# Substitutions in a minibinder against a bacterial HIT family protein

The target is a bacterial histidine triad (HIT) family protein.

Target sequence: MENCLFCKIISGEIPSQKVYENEYVYAFRDINPQAPVHVLVIPKKHVSSLDDTAGSTDTELAECLRAIRVIAAHENLAGGYRVVSNCGDDACQSVHHLHFHILGGRKMAEQMA

Starting binder: GNYGESYFSKEEIRALIEFADKDWDRASKEMRKVAIEMYEMILALRGKKKVSKKERERVYRKFLRKLEKLKKQ

Predicted structure:
């Protein structure tokens, strides 16, 4: 909790380009984008990853997933988008705050990895 | 698609992200201000606002010097 970039972004201590916010969810643009639309959707409660059973609740997870649909509409992704959540070193998770990538704005390769 | 016009390399941005995630709380207020300045420049470039190349290079060199000093502690 103390040394978490995403918690500092939620609090406003570190600036971000906010895209969406509600009681449970914060979403902002990735500063190092890999697609024309690259948004990170995170729970406001600190949950380290999908593997974190102590930090997560059904409500936080559900609200993140429901927010993705709203955000995709706002970002004009009617043609489709890809959602990714990386867990652990093999998936290159660098920030240990659960986040869902929304990637869109172009045709993406069928191969996922 | 052109989804970012930044003079900062991907590696430079990763260094900033790693500092903010792992070292922020032990860093001085002065170093935090430099990091915030760098974040703001990256965000301004995403919004296609002009920031001089010279000023970007100055901020990054200052960030690197402070980061190296912090890592020696």

None of these binders has been made or assayed, so every structure and binding outcome below is a computed prediction.

## Trial 1: Y3W, A20K, I42L

Binder Y3, in the N-terminal loop, rests against target Q34, A35 and P36. A20 in helix 1 grazes target L5, K8 and I14, and I42 in helix 2 contacts target I31.

Engagement with the target likely fades sharply, and the starting design remains the parent. The variant has no reliable docked position. A long, charged lysine may fit poorly beside target L5 and I14, but either of the other substitutions could also be responsible.

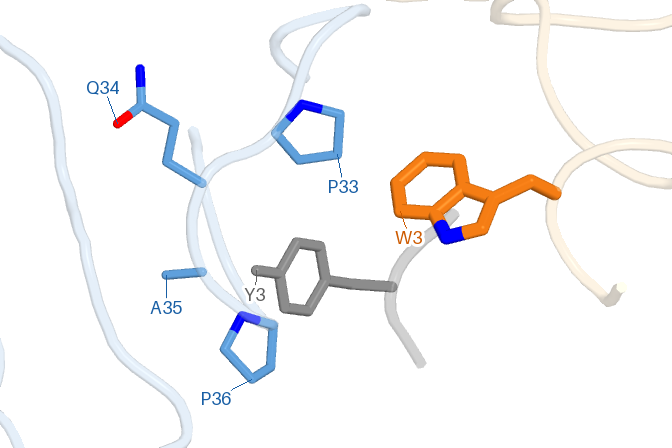
Y3W near target P33 to P36, overlaid on the parent's pose, with the old side chain gray, the new one orange and target residues blue. The close-ups each come from a single predicted structure, whose polar contacts are dashed; the text follows the consensus of the predictions, so the two can differ.

## Trial 2: Y7R, L43I

Binder Y7 is a loop residue with no stable target contact. L43 in helix 2 lies along target P15, S16 and Q17.

This binder should bind more avidly than the parent, so both substitutions carry forward. R7 stays off the target, I43 keeps the same partners, and binder R46 loses its hydrogen bond to the target I31 backbone. Branched isoleucine might fit this loop better, but the contacts do not explain the gain.

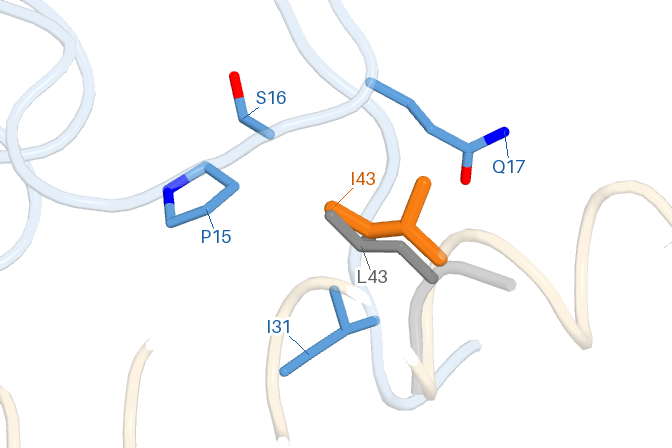
L43I beside target P15, S16, Q17 and I31.

## Trial 3: A20L, Y39F, R46P

Binder A20 skims target L5, K8 and I14. In helix 2, Y39 covers target I14, P15 and I31, while R46 touches target P33 and sits near the like charge of target R29.

Predicted binding is much lower, and the parent stays. L20 reaches target L5 and I14, but F39 loses I14 and P46 has no lasting contact. Binder E40 and I43 also come off target P15. Proline may distort helix 2, or the larger residue at 20 may lever it away.

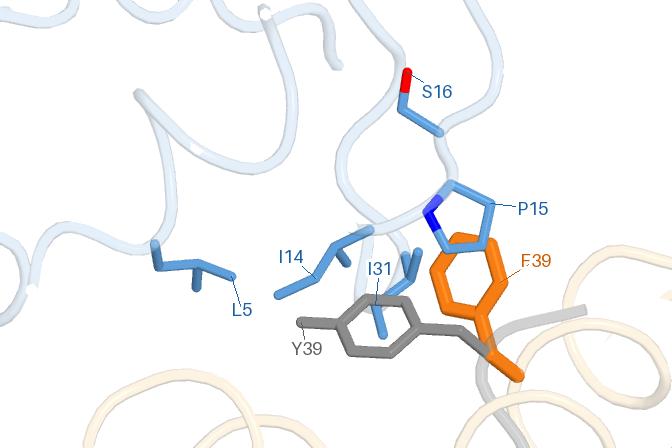
Y39F with target L5, I14, P15, S16 and I31.

## Trial 4: I13P, D21Q

Both positions are in binder helix 1, where I13 meets target I31 and N32, and D21 meets target L5 and V95.

Set against the parent, this variant is predicted to be far inferior and is dropped. Both new residues keep the old partners, and Q21 adds a hydrogen bond to the target S94 backbone, but the binder shifts. Proline lacks the amide hydrogen a helix needs, so strain may outweigh the added bond.

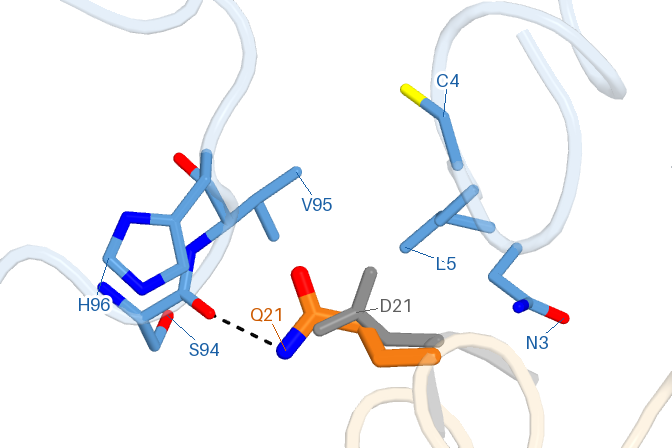
D21Q among target N3, C4, L5, S94, V95 and H96.

## Trial 5: D21V, Y39R

Binder D21 sits against target L5 and V95, and Y39 against target I14, P15 and I31.

If these substitutions were made, binding would probably be severely compromised, so neither is kept. No dependable complex emerges. Arginine brings charge to a hydrophobic patch, while valine removes a carboxylate and is a weak helix former. Either could account for the loss.

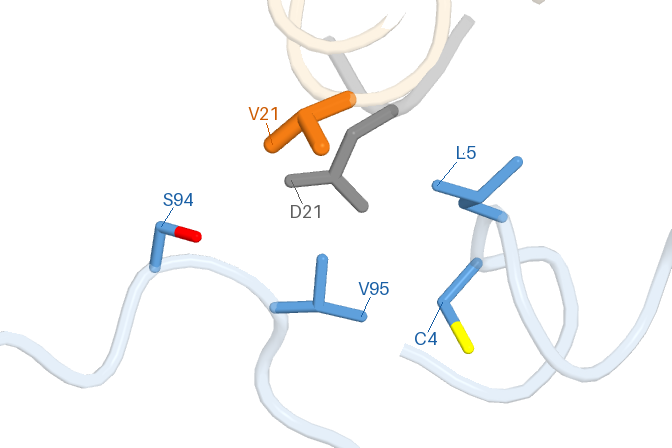
D21V overlaid on the parent's pose, near target C4, L5, S94 and V95.

## Trial 6: K10N, W24R, Y39F

In binder helix 1, K10 only brushes target N32, while W24 lies against target K8, E13 and I14 and hydrogen bonds to E13. Y39 contacts target I14, P15 and I31.

The variant's engagement likely weakens a great deal, and the parent is retained. Its placement on the target is uncertain. W24R is my main suspect, since it replaces a broad aromatic surface with a positive charge near target K8, though it is not tried alone.

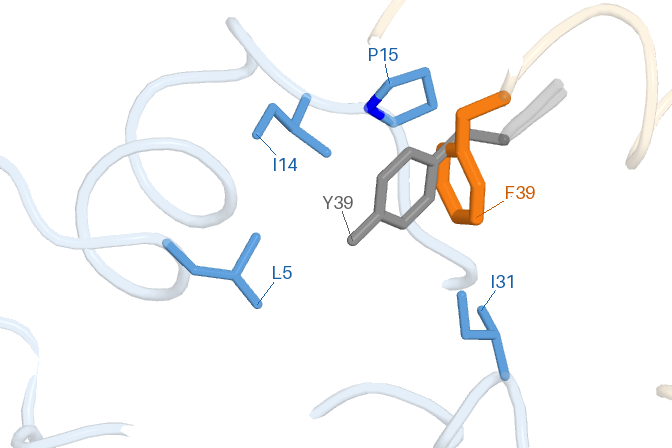
Y39F overlaid on the parent's pose, with target L5, I14, P15 and I31.

## Trial 7: K10R, R46N, K48G

Binder K10 grazes target N32. R46 touches target P33, close to positively charged target R29, and K48 in the following loop has no consistent contact.

The binder should hold the target more avidly than the parent does, and all three substitutions carry forward. R10 now leans on target N32 and hydrogen bonds to it. N46 hydrogen bonds to the target I31 backbone, and G48 stays clear. The new bonds and relief of repulsion from R29 are plausible causes, but their shares cannot be separated.

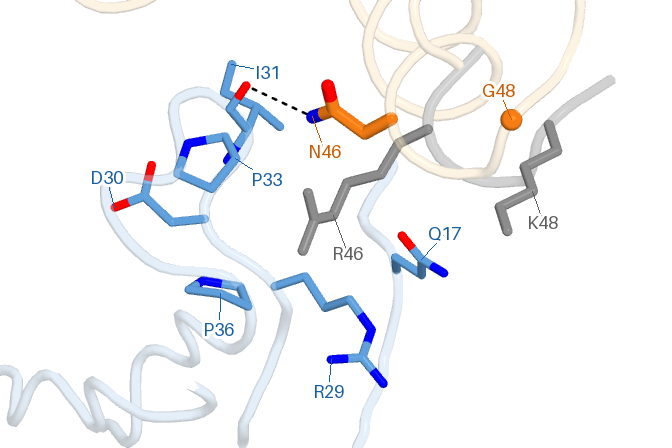
R46N and K48G with target Q17, R29, D30, I31, P33 and P36.

## Trial 8: A20G, I42P

Binder A20 lightly touches target L5, K8 and I14, and I42 rests on target I31.

For this pair, computed binding is far lower, so the parent stands. The variant finds no convincing position on the target. Glycine and proline both tend to destabilize helices, and here each contacting helix receives one, so the binding surface may lose its shape.

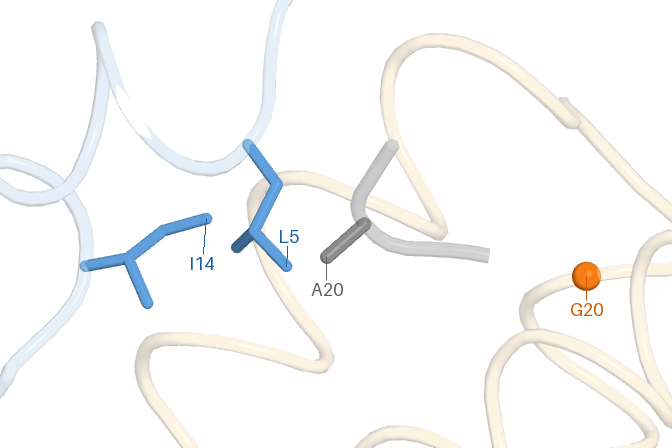
A20G overlaid on the parent's pose, beside target L5 and I14.

## Trial 9: Y39F, M41L, Y60F

Binder Y39 covers target I14, P15 and I31. Neither M41 in helix 2 nor Y60 in helix 3 makes regular contact with the target.

Predicted binding is essentially indistinguishable from that of the parent, which stays. F39 keeps the same partners, and L41 and F60 remain off the interface. The hydroxyl at 39 looks dispensable, which points to the accompanying substitutions in trials 3 and 6 as the likelier causes of those losses.

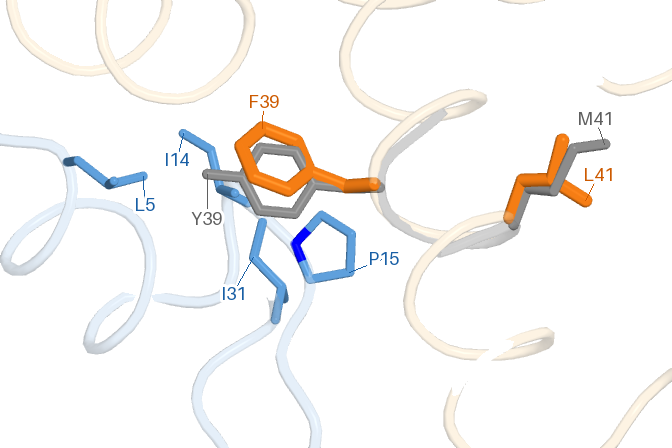
Y39F and M41L with target L5, I14, P15 and I31.

## Trial 10: L45V, Y60F

Binder L45 in helix 2 and Y60 in helix 3 both lack stable target contacts.

With these substitutions, binding would probably be about unchanged, and they are not adopted. Neither new residue reaches the target. Binder R10 gains a backbone hydrogen bond to target N32 without evident benefit. Conservative changes away from the interface seem to matter little here.

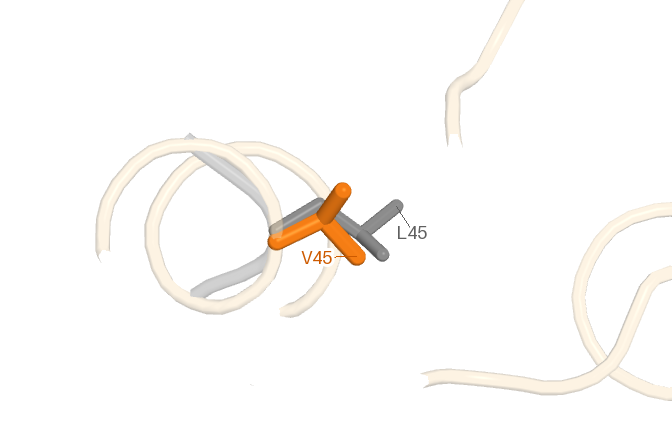
L45V, with no target residue close enough to draw.

## Trial 11: Y39L, I43M

These binder residues sit a turn apart in helix 2, with Y39 on target I14, P15 and I31, and I43 on target P15, S16 and Q17.

Engagement likely holds about steady, leaving the parent in place. L39 gives up target I14, while M43 gives up P15 but forms a backbone hydrogen bond with target Q17. Binder E40 leaves P15, and N46 picks up target P33. Gains may offset losses, and an aromatic ring at 39 appears optional in this combination.

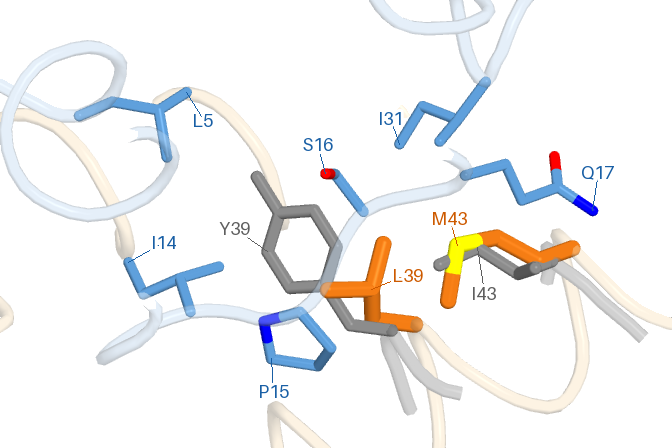
I43M and Y39L with target L5, I14, P15, S16, Q17 and I31.

## Trial 12: D21E, I36Y, Y39V

In the current parent, D21 contacts target L5 and V95 and hydrogen bonds to the L5 backbone. I36 in helix 2 touches target P15, and Y39 spans target I14, P15 and I31.

This binder should bind much less avidly than the parent and is discarded. E21 loses the hydrogen bond and only skims target L5, S94 and V95. Y36 keeps P15, V39 reaches only P15, and binder I43 loses it. Glutamate may be too long for its site, and valine too short to span the patch.

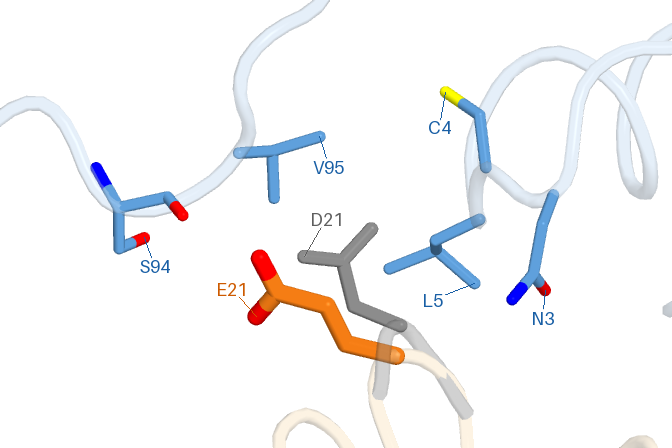
D21E near target N3, C4, L5, S94 and V95.

## Trial 13: K22E, Y39F, E40K

Binder K22 in helix 1 has no persistent target contact. Y39 lies over target I14, P15 and I31, and E40 touches P15.

Modelled binding is roughly level, so the parent continues. E22 makes a backbone hydrogen bond with target N3, F39 and K40 keep the old partners, and binder A20 settles against target L5. Position 40 may meet proline through its aliphatic stem, which would explain why it tolerates a charge reversal.

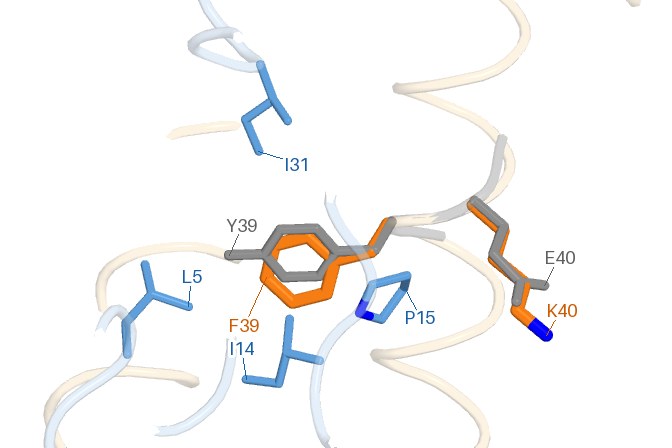
Y39F and E40K with target L5, I14, P15 and I31.

## Trial 14: A20S, D21P

Binder A20 brushes target L5, K8 and I14. Its neighbor D21 contacts target L5 and V95 and hydrogen bonds to the L5 backbone.

Against the parent, predicted binding proves far inferior, and the pair is rejected. No trustworthy binding mode appears. Proline removes the carboxylate and probably disturbs helix 1, while serine adds polarity beside hydrophobic target residues.

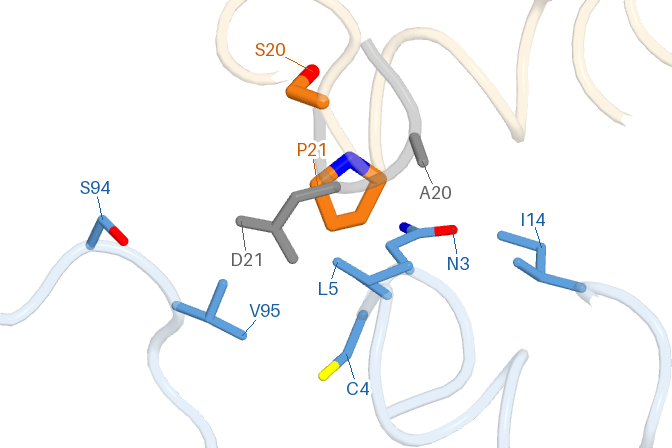
D21P and A20S overlaid on the parent's pose, with target N3, C4, L5, I14, S94 and V95.

## Trial 15: G4N, Y39F, K62R

Binder G4 in the N-terminal loop and K62 in helix 3 make no sustained target contact. Y39 sits on target I14, P15 and I31.

If these changes were made, binding would probably be left much as it is, so the parent stays. N4 and R62 remain off the target, and F39 preserves the contacts of tyrosine. Hydrophobic coverage again seems to be what position 39 supplies.

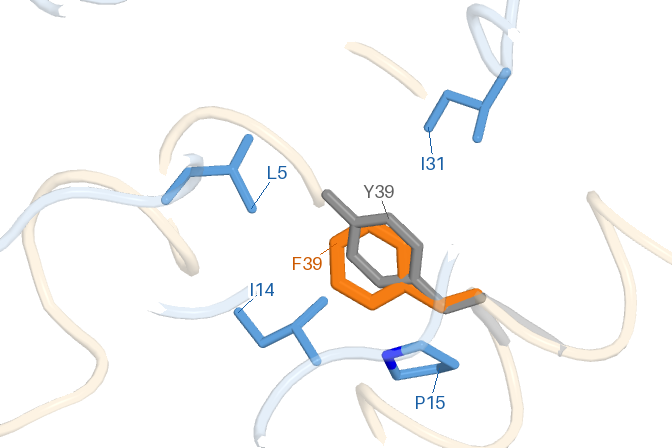
Y39F beside target L5, I14, P15 and I31.

## Trial 16: I13F, D21L, D25L

Along binder helix 1, I13 meets target I31 and N32, and D21 touches target L5 and V95 with a hydrogen bond to the L5 backbone. D25 contacts target N3 and forms a salt bridge with target K8.

Engagement likely falls steeply, and nothing carries forward. The binder shifts, and R10 loses target N32. F13 keeps its partners, L21 touches only target L5, and L25 lies against target E2 and N3. Leucine can make neither the hydrogen bond nor the salt bridge, which may cost the helix its register, though the bulk of F13 could contribute.

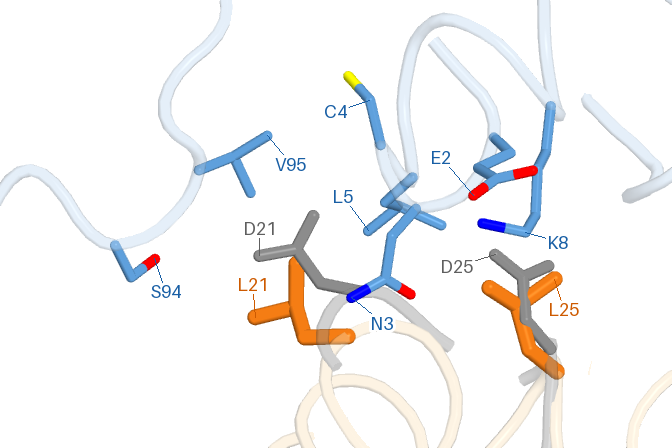
D21L and D25L with target E2, N3, C4, L5, K8, S94 and V95.

## Trial 17: I13V, D25Y, N46L

Binder I13 contacts target I31 and N32, D25 touches target N3 and pairs with K8, and N46 hydrogen bonds to the target I31 backbone.

The variant should bind far less avidly than the parent, which is kept. It docks in a different way, with V13 and L46 off the target and Y25 against target P33. Losing polar anchors on both helices may leave too little to favor the original arrangement.

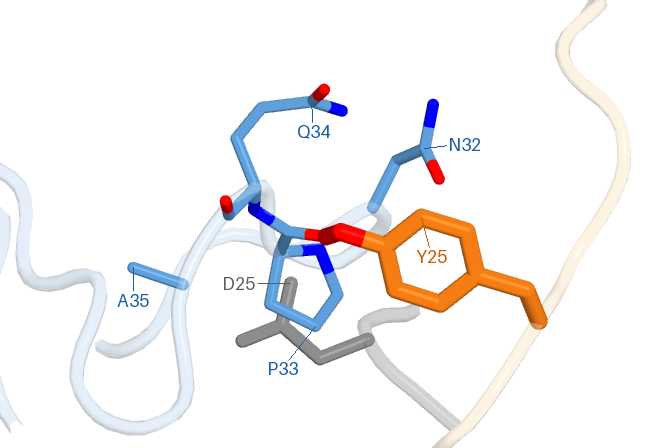
D25Y with target N32, P33, Q34 and A35, with the old binder overlaid on the new pose.

## Trial 18: A20H, I43K

Binder A20 sits at the edge of contact with target L5, K8 and I14. I43 runs along target P15, S16 and Q17.

Here predicted binding is much lower, and the parent holds. The complex cannot be placed with any certainty. Histidine may crowd the space at 20, and lysine adds charge where leucine, isoleucine and methionine have all been accommodated.

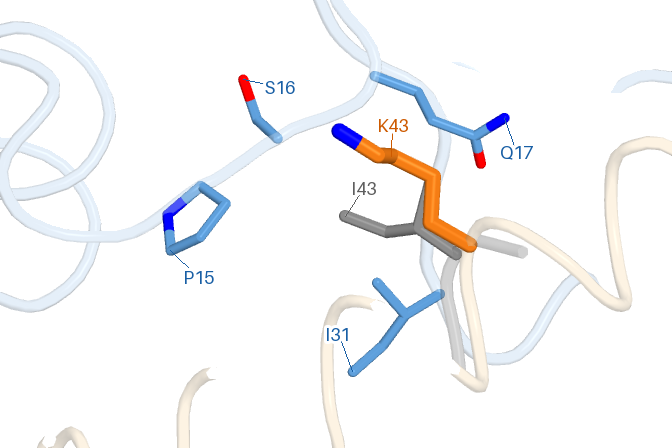
I43K near target P15, S16, Q17 and I31.

## Trial 19: K22E, Y39F, R56K

Binder K22 and helix 3 residue R56 have no settled target partners, while Y39 covers target I14, P15 and I31.

In the predictions, this variant is hard to tell from the parent and does not replace it. E22 again forms a backbone hydrogen bond with target N3, F39 keeps its partners, and K56 stays away. As in trial 13, the extra bond brings no apparent advantage.

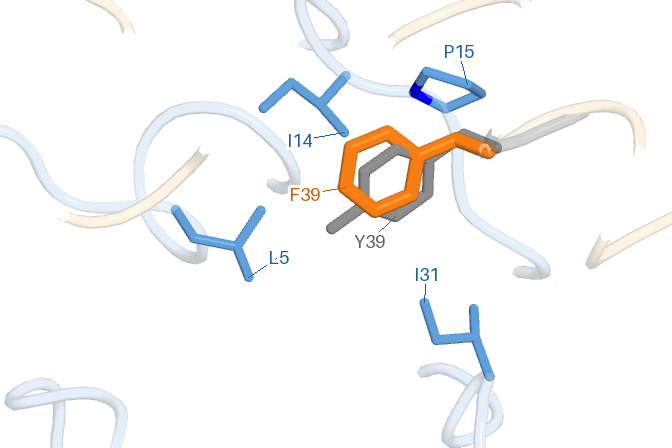
Y39F with target L5, I14, P15 and I31.

## What this target wants from a binder

The best design comes from trial 7 and carries Y7R, K10R, L43I, R46N and K48G. It is predicted to bind far better than the starting design, with a confidently modelled interface.

Final binder: GNYGESRFSREEIRALIEFADKDWDRASKEMRKVAIEMYEMIIALNGGKKVSKKERERVYRKFLRKLEKLKKQ

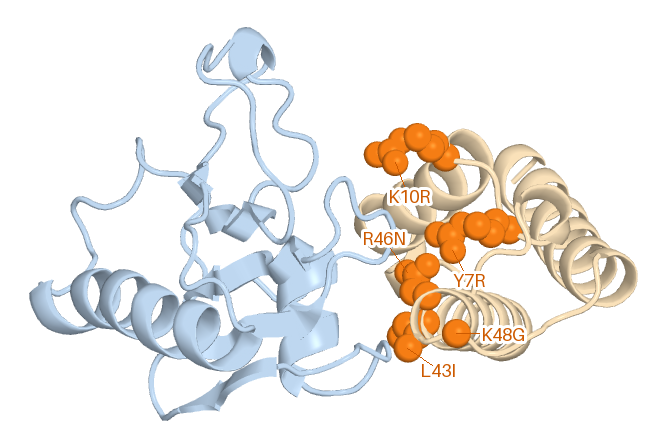
The final complex, with the target pale blue, the binder pale orange and side chains that differ from the start as orange spheres.

The predictions favor two intact helices covering target L5, I14, P15 and I31 with nonpolar side chains. Binder I13, I17 and I42 meet target I31, while I36 and I43 meet P15. Position 39 bridges this patch and suits a sizeable hydrophobic residue, with phenylalanine and, alongside M43, leucine both tolerated. Tryptophan at 24 supplies a broad surface against target K8 and I14 and a hydrogen bond to E13.

Around that core, the favored design has well-placed polar groups. Short aspartates at 21 and 25 reach the target L5 backbone and K8. Arginine at 10 bonds to target N32, and asparagine at 46 bonds to the I31 backbone without placing a positive charge near target R29. Changes at binder 22, 40, 41 and 45, and conservative ones in helix 3, appear to matter little.

The predictions argue against proline or glycine within the contacting helices, positive charge at 24, 39 or 43, and replacement of I13, A20, D21, D25 or I42. Every variant with one of these changes fares far worse, but each also carries other substitutions, so the blame on any single position remains an inference.